A binder for this site on an archaeal HxlR-like helix-turn-helix protein had to cover leucines, alanines and an aromatic ring while accommodating the lysines and acidic residues around them. Burying nonpolar surface is favourable, but stripping water from a charged group is costly unless it finds a partner. All structures and binding effects described here were predicted by computation, and none was measured.

The target sequence was: MNNPSSCAAQDALSLVSKKWLLLALNSIAVYGTSRYNQLLERLSPISPKGLADVLKLMEDNGLIYKSRNKDSVGYAITSKGSDLDKAALPLLKWSRPFCKDEECSLAVEIDGQLSKSHISK

The starting design, a 63-residue minibinder with two helices, was: SSEEKDELIRAFKRLLSRERDKLEERAREAAASGSGALEEIEELRRSLEEAESSLAAVARILS

The predicted pose of the binder on its target:
């Protein structure tokens, strides 16, 4: 807490954890209703436990809900989740340089996909 | 649950504050030298301001 070097490292690790929540939410917003294994593949550096934790946190905060389709259960975005996803985009873009390991390589890819409309200009 | 969303907001806020301090120091140094880095620093300042506004909106939605 008082050690600047220790605080910076701890904040970077905490940011990666919190960024996974925003990235998982964005994945559901972009691709629509998504199953756990689809999300795990899209966010591949995330651990299975890490993904389960962020999904539970998003569900508990009303950002997503479980949607049933015949033989499968998926996660779908709520209106609150959609609003959060749109509001968080500048924060996600700004935070991109703080992904300094392979855990964040997918985050850069998703952010690049969010910028595809910019490229087509 | 309430504590978890507060921790998310706090973590981003602390990082934004630290990066703002670093950017302001770089801005003072670039202004003294008159280098082209001043233009890049101003673009970074705008991006940081957008991120701060974004965090405020995120916090409001989660509150």
């Amino acid at each position: 807490m008082n050690n600047p070097s220790s605080c910076a490292a701890q904040d970077a690790l905490s940011l990666v954890s919190k960024k996974w929540l925003l990235l998982a939410l964005n994945s559901i917003a972009v691709y629509g209703t998504s199953r756990y294994n689809q999300l795990l593949e899209r966010l591949s550096p995330i651990s299975p436990k890490g993904l389960a934790d962020v999904l539970k946190l998003m569900e508990d905060n009303g950002l997503i809900y479980k949607s049933r389709n015949k033989d499968s259960v998926g996660y779908a975005i709520t209106s609150k989740g959609s609003d959060l996803d749109k509001a968080a985009l500048p924060l996600l873009k700004w935070s991109r340089p703080f992904c300094k390991d392979e855990e964040c390589s997918l985050a850069v890819e998703i952010d690049g996909q969010l910028s595809k409309s910019h490229i087509s200009k | 649950s309430s504590e978890e969303k507060d921790e998310l907001i706090r973590a981003f806020k602390r990082l934004l504050s630290r990066e703002r301090d670093k950017l302001e120091e770089r801005a003072r140094e670039a202004a003294a030298s008159g280098s082209g880095a001043l233009e890049e620093i101003e673009e970074l300042r705008r991006s940081l301001e957008e991120a701060e506004s974004s965090l405020a909106a995120v916090a409001r939605i989660l509150s």

Each mutant was made from the best design so far and compared with it. Mutations always refer to the binder.

The first mutant was p.Ala51Val + p.Ser54Lys. Ala51 lay against target Leu91 and Trp94, while Ser54 hydrogen-bonded to the target backbone at Ala87 and Leu91. Interaction with the target was predicted to be strongly disfavoured. No reliable complex emerged, perhaps because both side chains outgrew a close-fitting space.

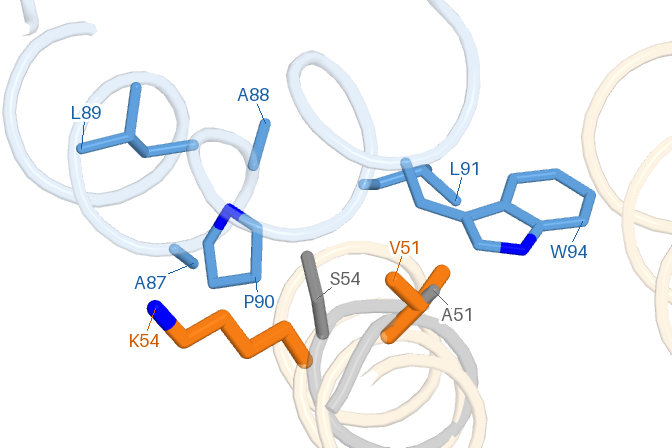
p.Ala51Val + p.Ser54Lys near target Ala87, Leu91 and Trp94, with old side chains grey, new ones orange and target residues blue. Only one of the repeated predictions is pictured each time, with dashes for its possible hydrogen bonds; the text goes by what most predictions agree on, which may be fewer bonds.

In p.Ser47Ile + p.Ile61Lys, the serine had grazed target Trp94 and the isoleucine had rested on target Lys80, Asp83 and Leu84. The predicted hold was much looser. The binder could not be placed with confidence; a lysine may have covered Leu84 poorly and been repelled by Lys80.

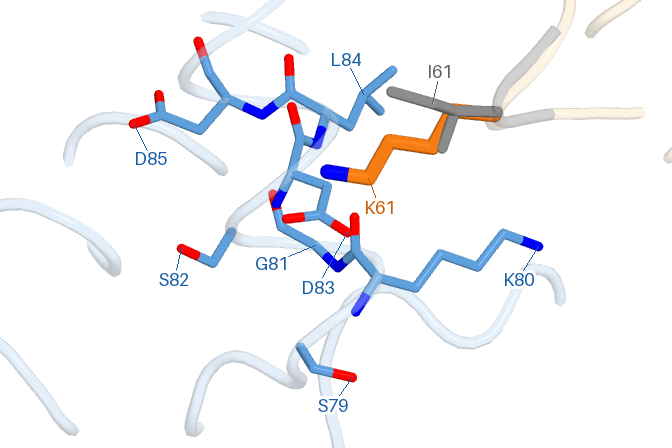
p.Ile61Lys near target Lys80, Asp83 and Leu84.

The mutant p.Phe12Leu + p.Val58Ala altered contacts with target Leu15, Leu22 and Leu91 (Phe12) and with target Leu84, Ala87 and Ala88 (Val58). It was predicted to engage far less tightly than the best design so far. Its placement was uncertain, and shrinking both residues probably left hydrophobic space unfilled.

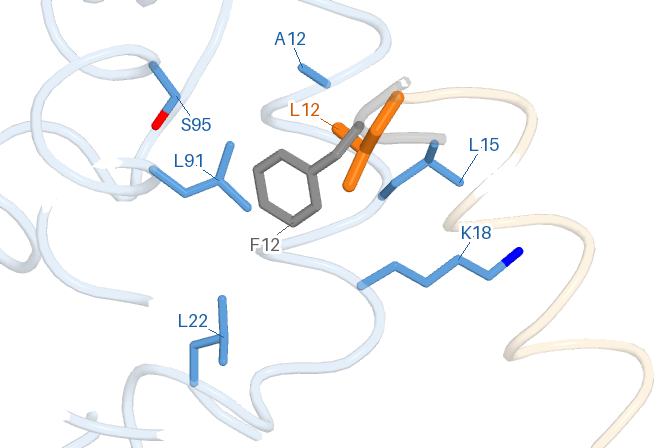
p.Phe12Leu near target Leu15, Leu22 and Leu91.

Next came p.Glu19Asp + p.Ser47Asp. Glu19 had lain against target Trp94 and Phe98, and Ser47 had only brushed Trp94. Under this variant, interaction was predicted to be favoured, and it became the best design so far. Asp19 hydrogen-bonded to Trp94, and binder Asp47 and Leu48 settled against that residue, although binder Arg18 lost its salt bridge to target Asp11. The shorter acid may have been better placed to meet the indole NH, but neither mutation was tested alone.

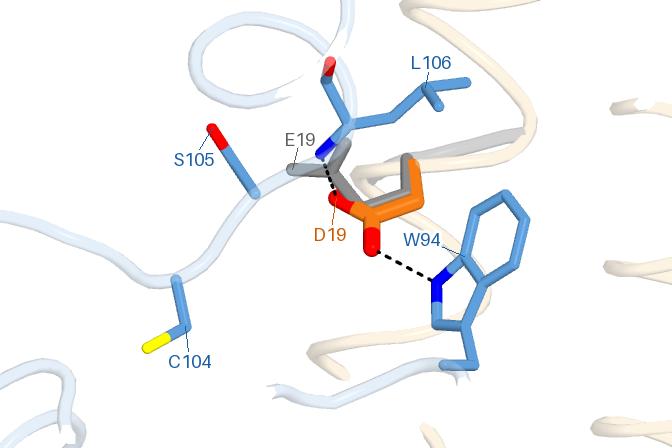
p.Glu19Asp near target Trp94.

In p.Leu44Met + p.Glu50Ala, Leu44 had contacted target Leu106, and Glu50 had skimmed target Pro90. The binder's hold was expected to loosen greatly. Met44 only grazed Trp94, while Ala50 still skimmed Pro90. Losing the leucine pairing may have contributed, though the contacts hardly explained so large an effect.

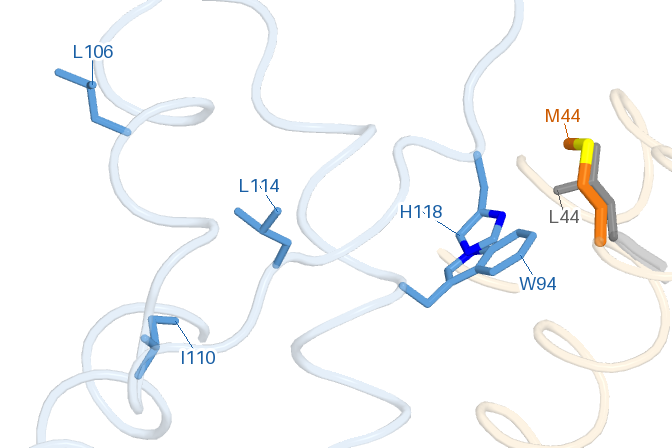
p.Leu44Met near target Trp94 and Leu106.

The pair p.Leu15Pro + p.Ala51Gly replaced a leucine touching target Leu15 and Ser95 and the alanine beside target Leu91 and Trp94. This binder was predicted to engage far less tightly. Pro15 retained only Leu15, and Gly51 made slight contact with Pro90 and Leu91. Proline and glycine both tend to destabilise helices, which probably compounded the lost packing.

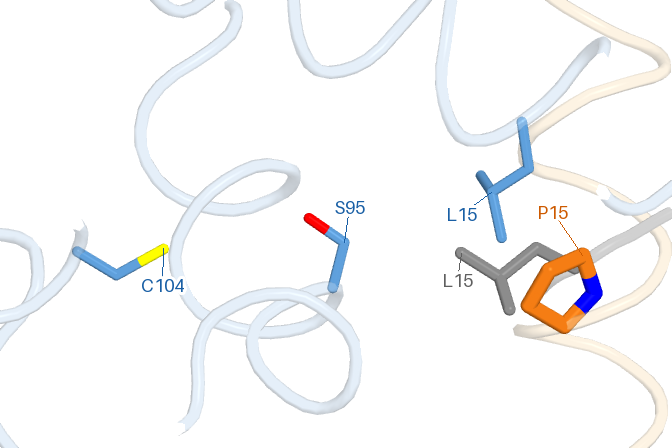
p.Leu15Pro near target Leu15 and Ser95.

With p.Leu16Met + p.Ser54Ala, the affected residues were a leucine against target Leu91 and Trp94 and the backbone-bonding serine. Modelled interaction was strongly disfavoured. No dependable pose was found. Alanine should have fitted the serine's space, so the missing hydroxyl was a plausible cause, as was the methionine.

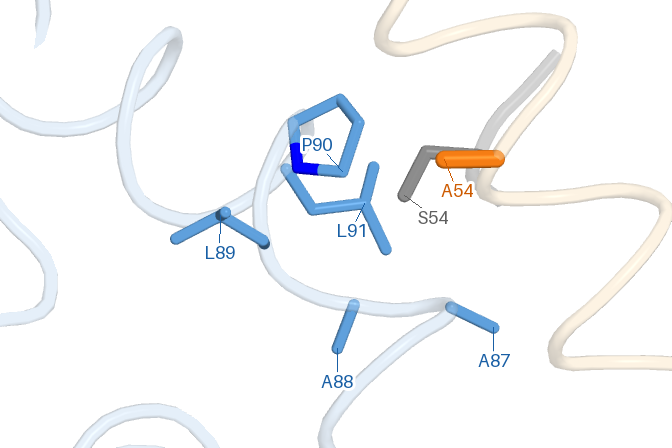
p.Ser54Ala near target Ala87, Pro90 and Leu91.

The mutant p.Leu16Met + p.Leu44Arg changed that same Leu16 and the leucine touching target Leu106. Its predicted hold was much looser. The binder shifted, Met16 kept Trp94 but lost Leu91, and Arg44 found no stable partner. Binder Ser54 also lost its hydrogen bond to Leu91, suggesting that the disturbance had spread across the interface.

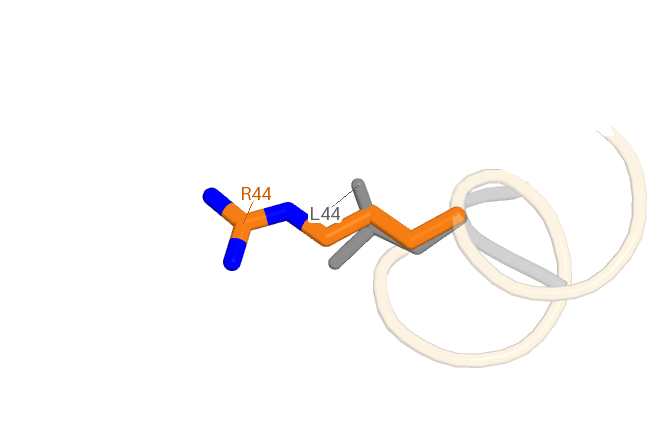
p.Leu44Arg, with no target residue near enough to be drawn.

In p.Ser1Pro + p.Phe12Leu, Ser1 had grazed target Asn61, whereas Phe12 now spanned target Leu15, Lys18, Lys19, Leu22 and Leu91. Predicted engagement was far weaker than that of the best design so far. The binder moved, Pro1 made no lasting contact, and Leu12 reached only Leu91. Leucine apparently could not bridge the surface that the ring had covered.

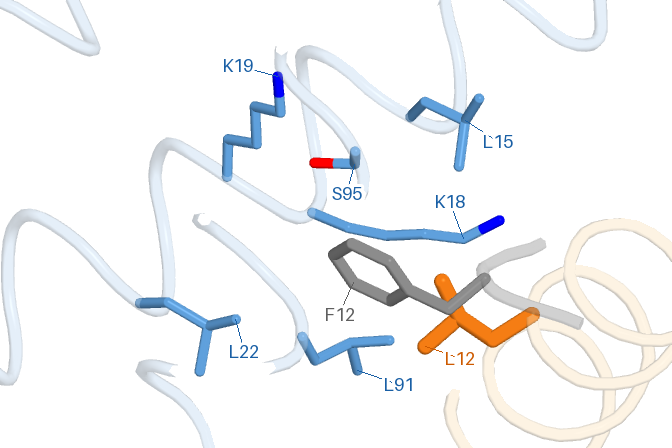
p.Phe12Leu near target Leu15, Lys18, Lys19, Leu22 and Leu91.

The mutations p.Arg18Leu + p.Asp19Ile replaced an arginine brushing target Ser105 and the aspartate bonded to target Trp94. Interaction was computed to be strongly disfavoured. The complex was poorly defined; isoleucine could not accept the hydrogen bond, which may have contributed.

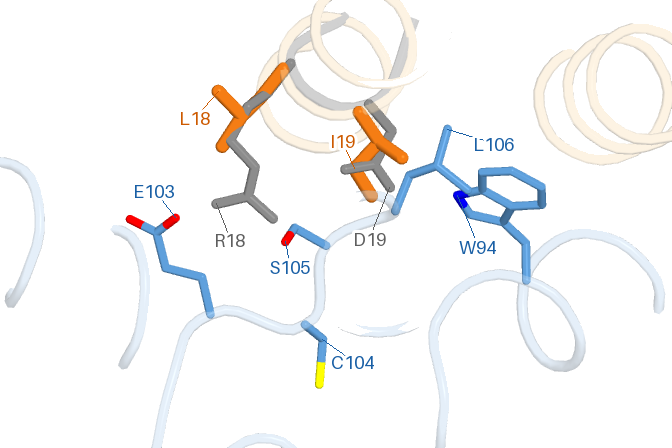
p.Arg18Leu + p.Asp19Ile near target Trp94, Glu103 and Ser105.

In p.Phe12Tyr + p.Ala57Thr, the phenylalanine had covered the same leucines and lysines, and the alanine had just reached target Ala87. The expected hold was much looser. Thr57 contacted Ala87 more fully, but Tyr12 kept only the leucines, and binder Ser54 lost its bond to Leu91. A hydroxyl may have been unwelcome among those leucines, or the threonine may have displaced the second helix.

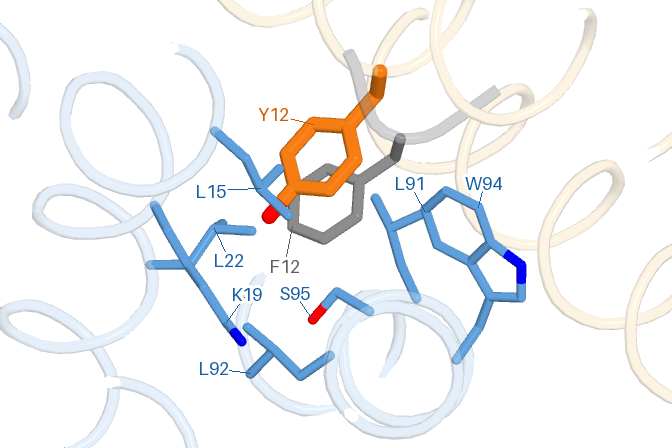
p.Phe12Tyr near target Leu15, Leu22 and Leu91.

The mutant p.Glu7Gln + p.Ser54Met altered a glutamate lightly touching target Lys18 and the serine bonded to the target backbone. It was predicted to engage far less tightly. No credible pose resulted. Methionine lacked the serine's hydroxyl, and glutamine removed a charge complementary to Lys18; either could have mattered.

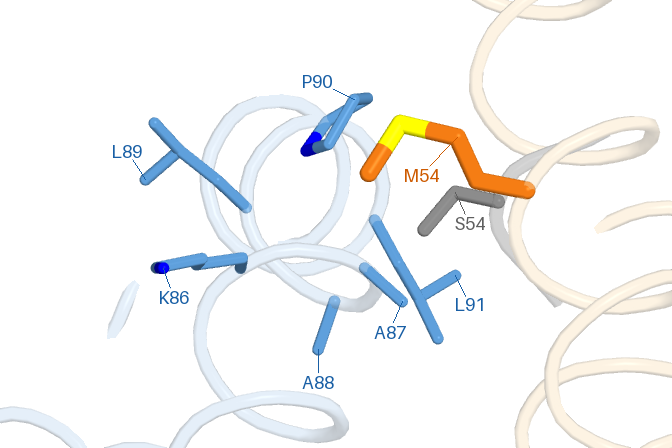
p.Ser54Met near target Ala87, Pro90 and Leu91.

For p.Lys22Glu + p.Leu48Ile, the original contacts were with target Ala107 and Trp94, respectively. Predicted interaction was strongly disfavoured. The binder's position was unresolved, leaving repulsion from nearby target Glu103 or a poorer fit against Trp94 as conjectures.

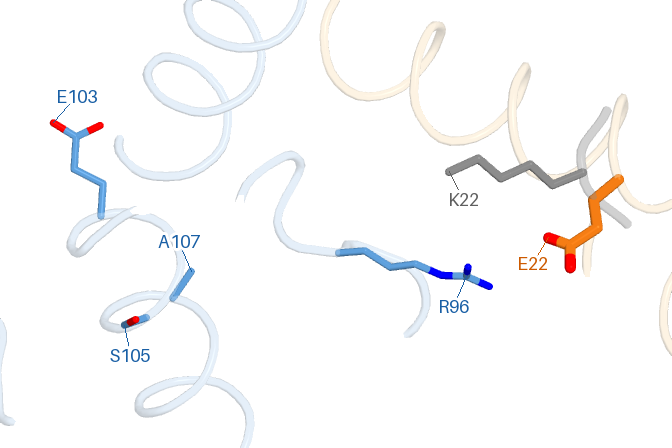
p.Lys22Glu near target Glu103 and Ala107.

In p.Glu4Leu + p.Ala31Arg, Glu4 had rested on target Leu57, while Ala31 had no persistent target contact. The predicted hold was tighter, and this mutant became the best design so far. Leu4 lay against target Lys18, Leu21 and Asn61, whereas Arg31 stayed clear of the target. Leucine plausibly suited this partly nonpolar patch better than a carboxylate, although an indirect contribution from Arg31 could not be excluded.

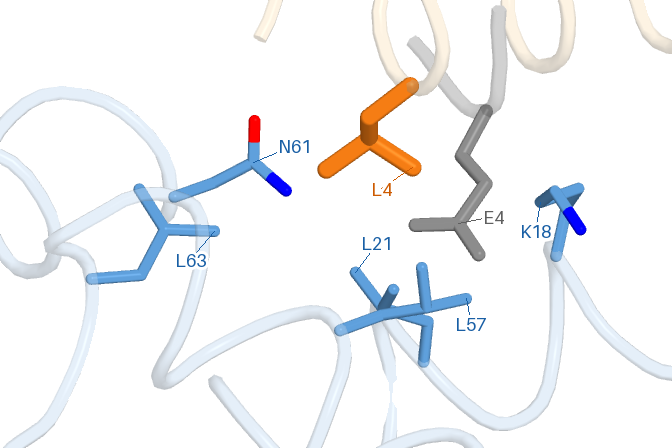
p.Glu4Leu near target Lys18, Leu21, Leu57 and Asn61.

The pair p.Leu8Ala + p.Leu48Ile replaced leucines lying on target Lys18 and Trp94, respectively. This binder was predicted to engage far less tightly than the best design so far. The pose changed: Ala8 met target Leu15, Ile48 only grazed Trp94, and binder Leu4 and Glu7 left Lys18. Leu8 may have helped to seat the first helix along the lysine's hydrocarbon chain.

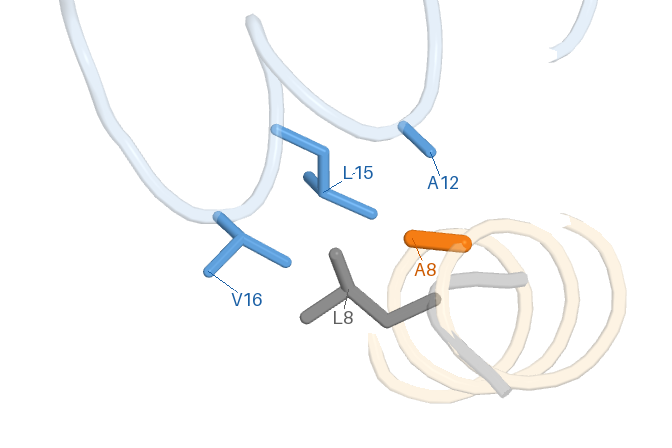
p.Leu8Ala near target Ala12, Leu15 and Val16.

With p.Asp19Pro + p.Leu62Gln, the residues changed were the hydrogen-bonding partner of target Trp94 and a leucine covering target Leu84. Modelled interaction was strongly disfavoured. No trustworthy complex formed. Proline probably strained the helix as well as removing the bond, while glutamine offered polar atoms to a nonpolar neighbour.

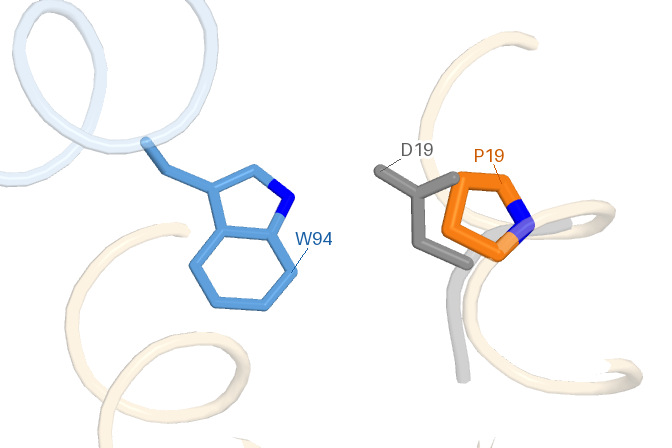
p.Asp19Pro near target Trp94.

In p.Glu50Phe + p.Leu62Arg, Glu50 had skimmed target Pro90 and Leu62 had covered target Leu84. The computed hold was much looser. Placement was unreliable, consistent with a need for a nonpolar residue at binder position 62, although the bulky phenylalanine might also have interfered.

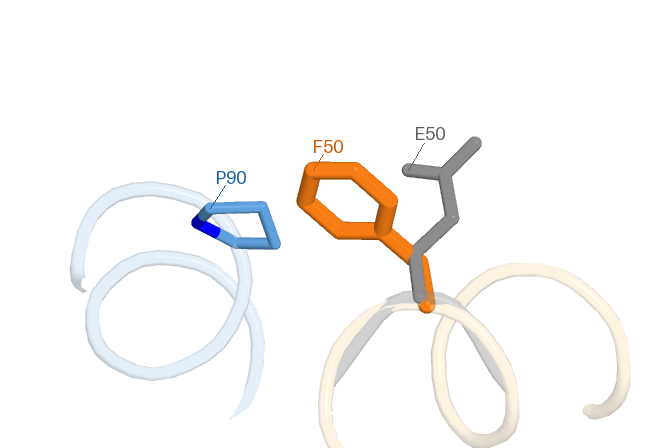
p.Glu50Phe near target Pro90.

The mutant p.Leu16Met + p.Val58Ile changed the leucine against target Leu91 and Trp94 and the valine against target Leu84, Ala87 and Ala88. It was predicted to engage less tightly. Ile58 kept the valine's contacts, but Met16 and binder Leu55 both lost Leu91. Methionine may have fitted there less well, or the larger isoleucine may have nudged the helix.

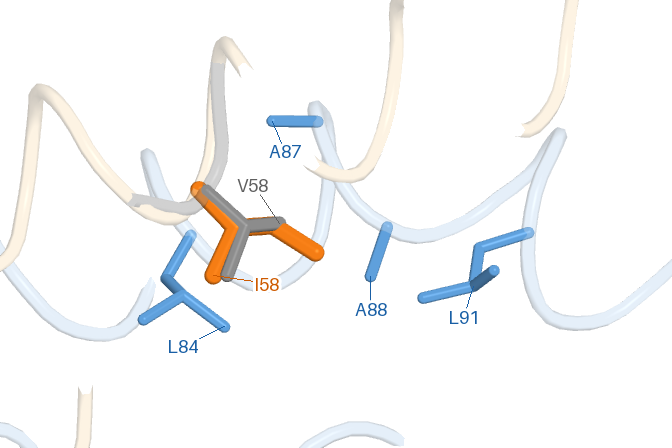
p.Val58Ile near target Leu84, Ala87 and Ala88.

In p.Leu4Glu + p.Ser54Glu, Leu4 had touched target Lys18, Leu21 and Asn61, and Ser54 had bonded to the target backbone. Interaction was predicted to be strongly disfavoured. No well-defined pose remained. Since earlier designs had accommodated Glu4, suspicion fell mainly on Glu54, which could not donate a hydrogen bond to backbone carbonyls.

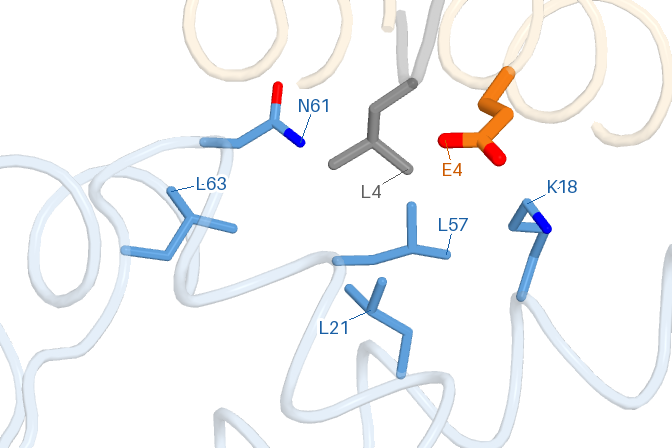
p.Leu4Glu near target Lys18, Leu21 and Asn61.

The best design overall carried p.Glu4Leu + p.Glu19Asp + p.Ala31Arg + p.Ser47Asp. It was predicted to bind far better than the starting design, with a confidently modelled interface.

Its sequence was: SSELKDELIRAFKRLLSRDRDKLEERAREARASGSGALEEIEELRRDLEEAESSLAAVARILS

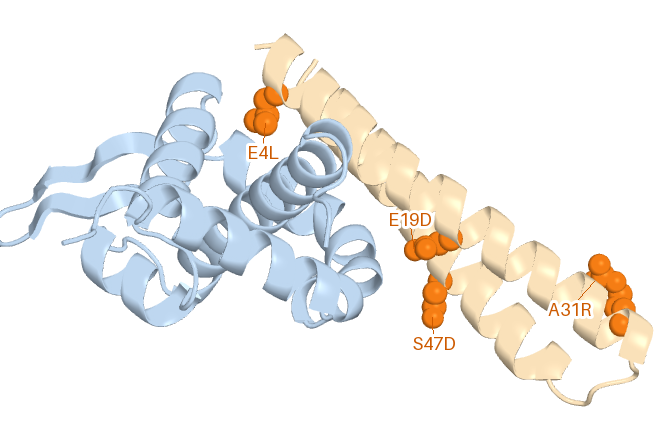
The final complex, with the target pale blue, the binder pale orange and side chains differing from the start as orange spheres.

Because mutations came in pairs, the preferences at single positions remained inferences. On the binder's first helix, the predictions favoured leucines at 4 and 8 around target Lys18, phenylalanine at 12 across target Leu15, Leu22 and Leu91, leucine at 16, and a short hydrogen-bond acceptor at 19 for target Trp94. In the final model, binder Glu7, Arg14 and Arg18 added salt bridges to target Lys18, Asp11 and Glu103, respectively.

On the second helix, they favoured Leu44, Asp47 and Leu48 around target Trp94, a small Ala51, and a Ser54 hydroxyl for the target backbone, followed by aliphatic residues at 55, 58, 61 and 62 along the target helix from Leu91 back to Leu84. They argued against replacing Ser54 or Phe12, substituting methionine for Leu16, making positions 61 and 62 polar, and introducing proline or glycine into the contacting helices.